User: The target is acyl carrier protein from Tistrella: MTTTETWQRAISDWIVENYRRRHGGDPGPVDLDTDIIESRILDSLSIMNFVAFLEELVEREIDIAKIDIENMRTIRRIRDGVLGEVA

The starting nanobody, numbered sequentially, is: QVKLEESGGGSVQTGGSLRLTCAASGRTDRIYGMGWFRQAPGKEREFVSGIRWRRGSTGYADSVKGRFTISRDNAKNTVDLQMNSLKPEDTAIYYCAAQTFPGAFGLEEDYDYWGQGTQVTVSS

Structure prediction before any mutation:
Amino acid sequence: MTTTETWQRAISDWIVENYRRRHGGDPGPVDLDTDIIESRILDSLSIMNFVAFLEELVEREIDIAKIDIENMRTIRRIRDGVLGEVA
Amino acid sequence: QVKLEESGGGSVQTGGSLRLTCAASGRTDRIYGMGWFRQAPGKEREFVSGIRWRRGSTGYADSVKGRFTISRDNAKNTVDLQMNSLKPEDTAIYYCAAQTFPGAFGLEEDYDYWGQGTQVTVSS
């Protein structure tokens, strides 16, 4: 499994567990292109927690003020747009 | 289970220093982050400082930046809070807390385990 595939799985697992902690149930299938913002799977109150998780995952600080919100909509865009600079 | 035990509290004069230690035991492999919160009499508990367990990156409340330093020792499973240039406003019960799910530092509901607290008193 490549580093990219490892991050993709970790992101999906975090999103599902965060949803479970906040809402008490599963969000349904979350694939690489699911819009997690529009669907409310990742709500605005969880964004700071999600960035903290991403920093742990990639082992570096991420400046939230520089994140383009459009790169938060899908796991693919997070992987390629937010985290791609680390690879 | 994670168990947390604070030590190092006490009384000092304004301008003095104290070092708090939080010792973690039990399932410490589940810890993602540690934090310090404090509660003054008649006030809500507030965030003081946090640290990522593995990366060591830190966060601070504005009121303590430049005066307090959080550090951790993963081999000893401890987190320290070095408190310098203490002011009477720093008087509070200080609580150690642990996160077992990755999240931001500043919200107490994101911490799953808590110590019993240690008193810090700063006299003028």

Model: All structures and binding effects discussed here come from computation, not measurement.

User: What does Gly103Pro/Gly106Ala do in the binder's CDR3? Gly103 grazes target Asn49 and Ala52, while Gly106 makes no lasting contact.

Model: It is predicted to impair binding severely, and no reliable bound arrangement emerges. Glycine permits backbone shapes that other residues resist, so either replacement may distort the loop. The starting sequence remains the working design.

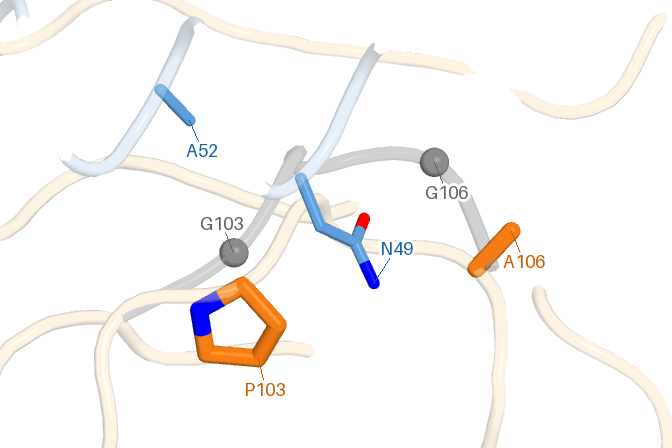
Gly103Pro/Gly106Ala near target Asn49 and Ala52, with old side chains gray, new ones orange and target residues blue. Dashes in these pictures mark polar contacts in a single prediction; only those that persist from model to model count as bonds in the text.

User: What about Gly33Ala/Ala104Val? Gly33, in CDR1, has no stable target contact. Ala104, in CDR3, rests against target Met48 and Asn49, with a backbone hydrogen bond to the latter.

Model: This pair is computed to be favorable and enters the working design. Val104 keeps the same contacts, and Ala33 adds none. Valine may cover the target's greasy methionine better, or alanine may steady CDR1, but their contributions cannot be separated.

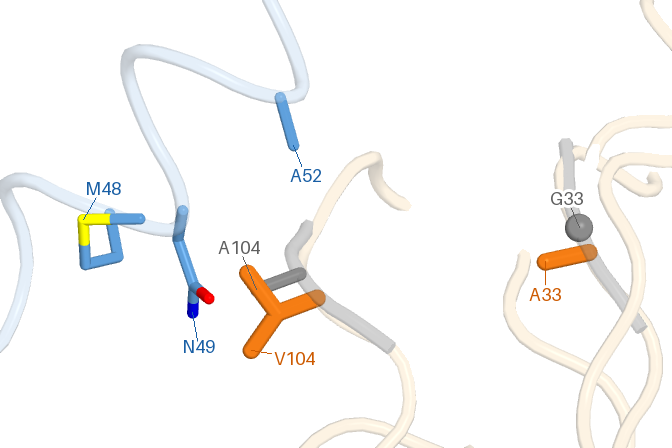
Gly33Ala/Ala104Val, shown with target Met48, Asn49 and Ala52.

User: Binder Phe101, in CDR3, lies against Trp14, Glu17, Asn18 and Arg21 on a target helix. How does Phe101Tyr fare?

Model: The replacement is predicted to impair binding and is dropped. Tyrosine keeps the other neighbors but loses target Asn18, and binder Arg54 no longer nestles against target Glu59. The added hydroxyl may shift the ring in a closely fitting site.

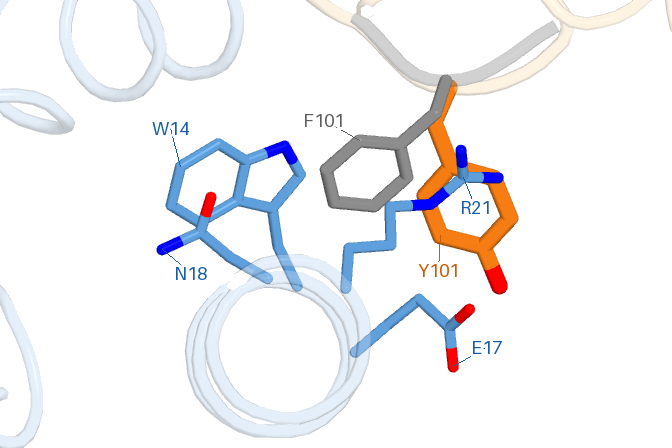
Phe101Tyr beside target Trp14, Glu17, Asn18 and Arg21.

User: And Phe101Ser, against that same helix?

Model: That is computed to be strongly unfavorable, with no dependable placement of the binder. Small, polar serine probably cannot replace the broad surface the ring offers target Trp14 and its neighbors. Phe101 stays.

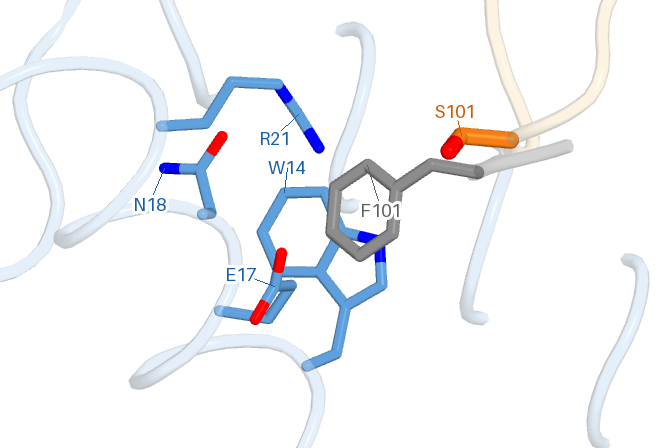
Phe101Ser, shown with target Trp14, Glu17, Asn18 and Arg21.

User: What happens with Tyr32Arg/Asp110Ser? Tyr32, in CDR1, only brushes target Glu56, and Asp110, in CDR3, hydrogen-bonds to target Asn49.

Model: Together they are predicted to impair binding, so neither is kept. Arg32 forms no salt bridge with target Glu56, and Ser110 merely skims target Asn49. Binder Arg54 also loses its packing and salt bridge with target Glu59. The missing polar links could explain the result, though either replacement may be responsible.

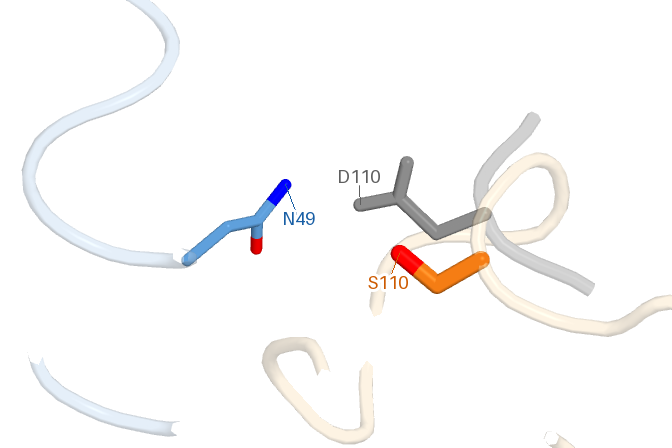
Asp110Ser next to target Asn49.

User: Binder Val104 sits against target Met48 and Asn49, its backbone bonded to Asn49. What does Val104Phe do?

Model: Predicted binding is essentially unchanged, and the working design keeps valine. Phenylalanine preserves those contacts. Elsewhere, binder Arg52 gains a hydrogen bond to the backbone of target Ala52, and binder Asp110 a salt bridge with target Arg22, without net benefit. The site seems to tolerate bulk without rewarding it, perhaps because the backbone bond needs no particular side chain.

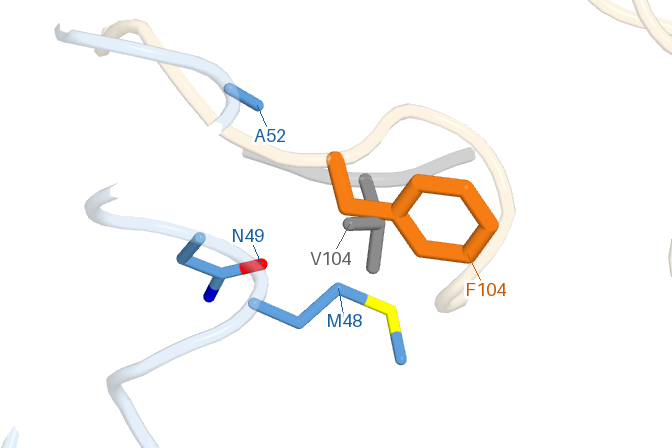
Val104Phe beside target Met48, Asn49 and Ala52.

User: In CDR2, Arg55 makes only glancing contact with target Glu55, Glu56, Glu59, Arg60 and Glu61. How about Arg55Asn?

Model: This design is computed to be unfavorable and is set aside. Asn55 has no persistent target contact, and binder Arg54 loses its salt bridge to target Glu59. A long, positive side chain probably helps hold CDR2 near this acidic patch even without close packing.

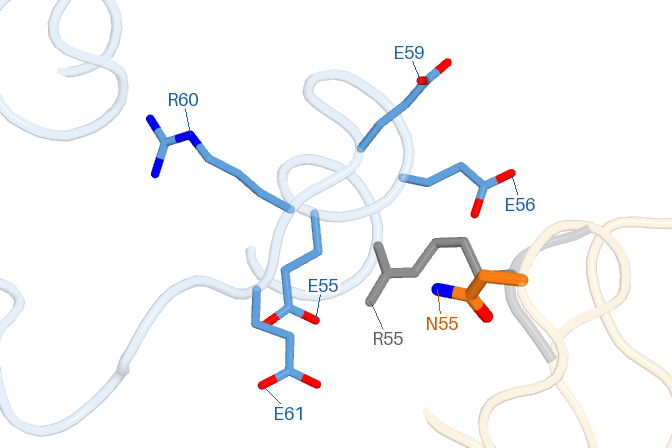
Arg55Asn, shown with target Glu55, Glu56, Glu59, Arg60 and Glu61.

User: What is the effect of Phe101Ile/Asp112Asn? Phe101 covers target Trp14, Glu17, Asn18 and Arg21, and Asp112, also in CDR3, forms a salt bridge with that arginine.

Model: The pair is predicted to impair binding greatly, leaving no trustworthy model of the complex, and is discarded. It removes both a flat ring and a negative charge beside target Arg21. Either loss could matter, and this design cannot distinguish them.

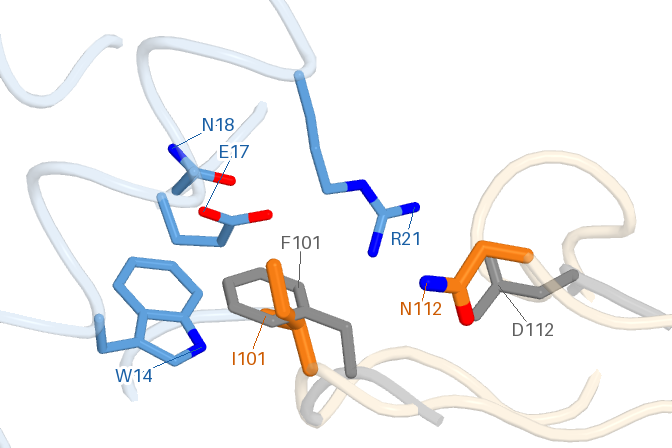
Phe101Ile/Asp112Asn near target Trp14, Glu17, Asn18 and Arg21.

User: What about Gly103Ala, where the binder's glycine lightly touches target Asn49 and Ala52?

Model: It is predicted to improve binding and joins the working design. Ala103 settles against target Asn49, and binder Arg55 now leans on target Glu59. A methyl group may fill a small gap and steady the loop, without the severe backbone restriction that proline brought to the earlier pair.

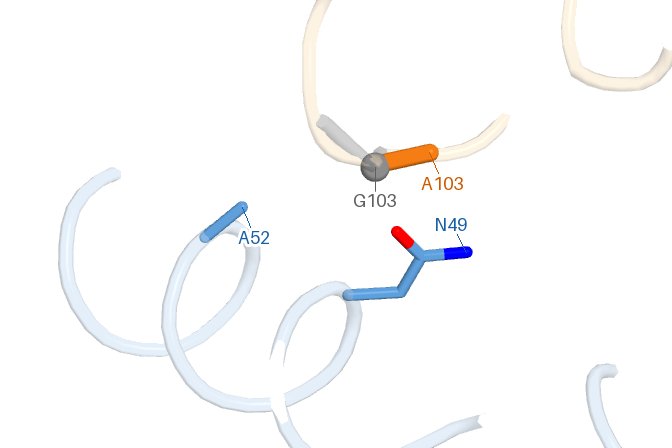
Gly103Ala beside target Asn49 and Ala52.

User: How does Arg54Tyr/Arg55Val fare in CDR2? Arg54 lies along target Glu59, forms a salt bridge with it and hydrogen-bonds to the backbone of target Glu56. Arg55 contacts target Glu59 and Arg60.

Model: The change is computed to be highly unfavorable, and the binder has no convincing position on the target. Neutral side chains cannot form salt bridges, so CDR2 probably loses its attraction to the glutamates. Both arginines stay.

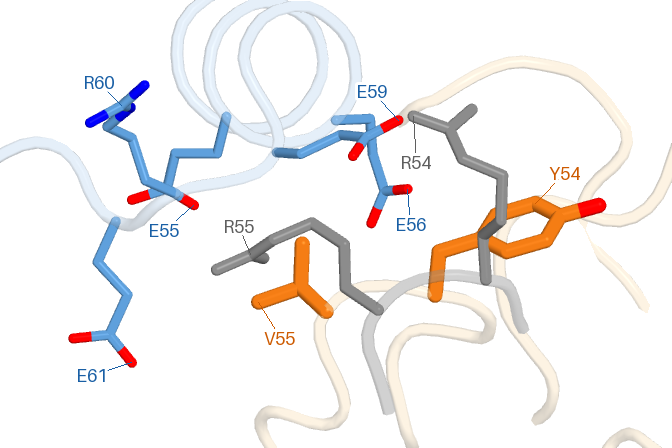
Arg54Tyr/Arg55Val, shown with target Glu55, Glu56, Glu59, Arg60 and Glu61.

User: And Phe101His/Asp110Ser? Phe101 has its seat among target Trp14, Glu17, Asn18 and Arg21, and Asp110 its hydrogen bond to target Asn49.

Model: These replacements are predicted to impair binding and are not carried forward. His101 retains the ring's neighbors and adds a hydrogen bond to target Trp14, while Ser110 loses target Asn49 and only grazes target Arg21. The cost could come from the more polar ring, the shorter side chain at 110, or both.

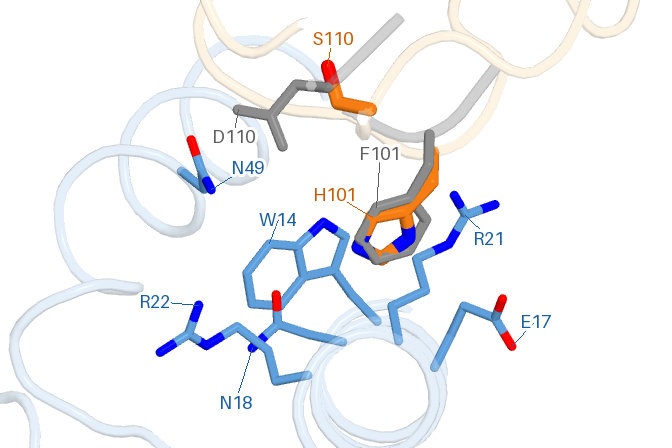
Phe101His/Asp110Ser with target Trp14, Glu17, Asn18, Arg21, Arg22 and Asn49.

User: What does Asp112Asn do alone, at the binder's salt bridge to target Arg21?

Model: Its computed effect is strongly unfavorable, so Asp112 is retained. Asn112 makes only faint contact with target Arg21. Because asparagine is nearly the same size as aspartate, the negative charge is probably what counts. This loss may also explain much of the earlier result with Phe101Ile.

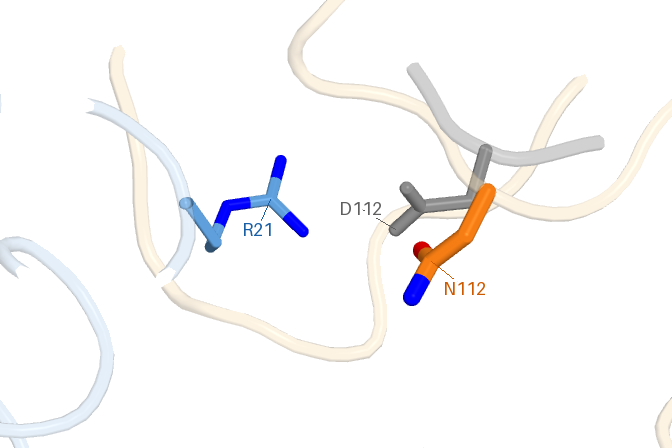
Asp112Asn next to target Arg21.

User: What if Ala103Gly/Val104Ala restores the starting residues there? Ala103 presses on target Asn49, and Val104 on target Met48 and Asn49, with its backbone bond to Asn49.

Model: Reverting is predicted to impair binding, and the working design stands. The backbone bond survives, but Ala104 loses the packing, and Gly103 just brushes target Asn49 and Ala52. Some nonpolar bulk against this helix appears useful, although the loss cannot be assigned to position 104 alone.

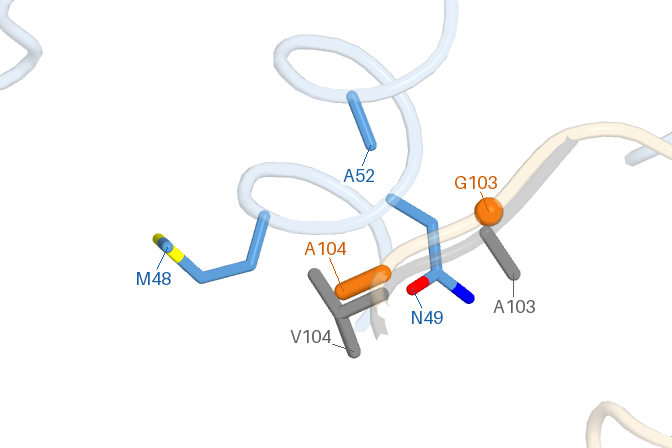
Ala103Gly/Val104Ala beside target Met48, Asn49 and Ala52.

User: How about Pro102Val/Asp110Tyr in CDR3? Pro102 touches target Trp14 and Phe53 and makes a backbone hydrogen bond to Trp14. Asp110 hydrogen-bonds to target Asn49.

Model: The combination is computed to be favorable and becomes the working design. Val102 keeps the backbone bond, and its packing shifts to target Ala52, Phe53 and Glu56. Tyr110 both hydrogen-bonds to target Asn49 and lies against it. Each seems to extend the contact surface while preserving a polar link, so either could supply the gain.

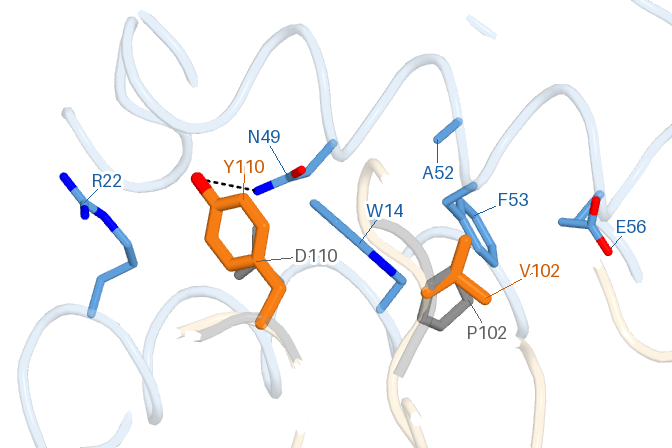
Pro102Val/Asp110Tyr with target Trp14, Arg22, Asn49, Ala52, Phe53 and Glu56.

User: With binder Tyr110 resting on and bonded to target Asn49, what does Tyr110Ser do?

Model: Serine is predicted to impair binding, so tyrosine stays. Ser110 has no sustained target contact. Both residues carry a hydroxyl, but serine probably lacks the reach to use it and has no ring to lay against the target.

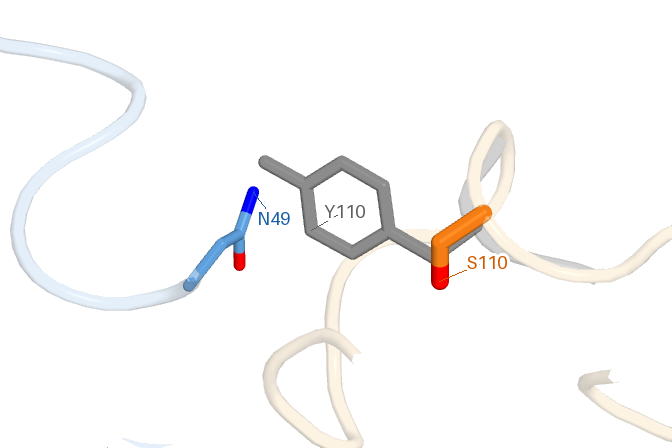
Tyr110Ser near target Asn49.

User: Leu107, in CDR3, has no consistent contact with the target. What happens with Leu107Ala?

Model: This replacement is predicted to improve binding and is adopted. Ala107 itself only skims target Asn49. Binder Tyr110 leaves that asparagine to hydrogen-bond with target Asn18 and rest on target Arg21, while binder Arg55 loses packing against target Glu56. Removing leucine may let the loop settle differently, though the contacts do not establish why that helps.

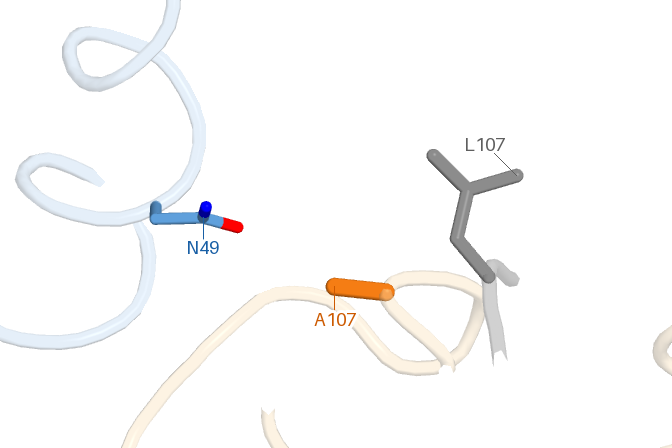
Leu107Ala beside target Asn49.

User: Which design is best overall, and what does this target want from a binder?

Model: The best carries Gly33Ala/Pro102Val/Gly103Ala/Ala104Val/Leu107Ala/Asp110Tyr. It is predicted to bind far better than the start, with a confidently modelled interface.

Its sequence is: QVKLEESGGGSVQTGGSLRLTCAASGRTDRIYAMGWFRQAPGKEREFVSGIRWRRGSTGYADSVKGRFTISRDNAKNTVDLQMNSLKPEDTAIYYCAAQTFVAVFGAEEYYDYWGQGTQVTVSS

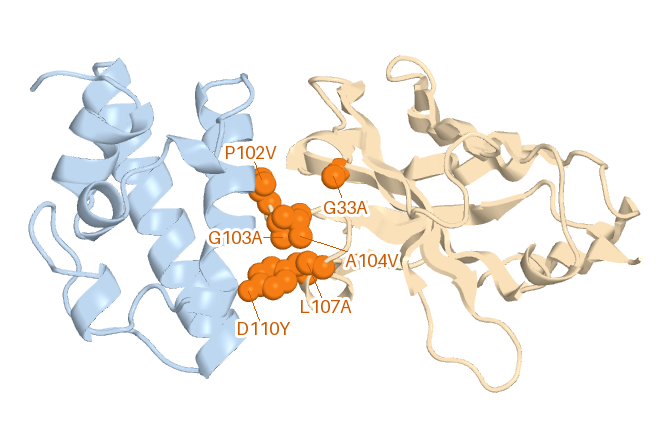
The whole final complex, with the target pale blue, the binder pale orange and side chains that differ from the start as orange spheres.

The predictions favor a closely fitted CDR3 supported by complementary charges. Binder position 101 suits phenylalanine, against target Trp14, Glu17, Asn18 and Arg21, and position 112 needs a negative charge for that arginine. Position 110 suits a long side chain that can pack and hydrogen-bond, such as tyrosine, and position 107 favors alanine over leucine.

Modest nonpolar residues at binder positions 102 to 104 fit the target helix running from Met48 to Glu56, with backbone bonds to target Trp14 and Asn49. In CDR2, binder Arg52, Arg54 and Arg55 form salt bridges with target Glu56 and Glu59.

The predictions argue against neutralizing binder positions 54, 55 or 112, putting serine at 101 or 110, adding a hydroxyl to Phe101, or combining proline at 103 with alanine at 106. A bulkier residue at 104 brings no computed gain over valine.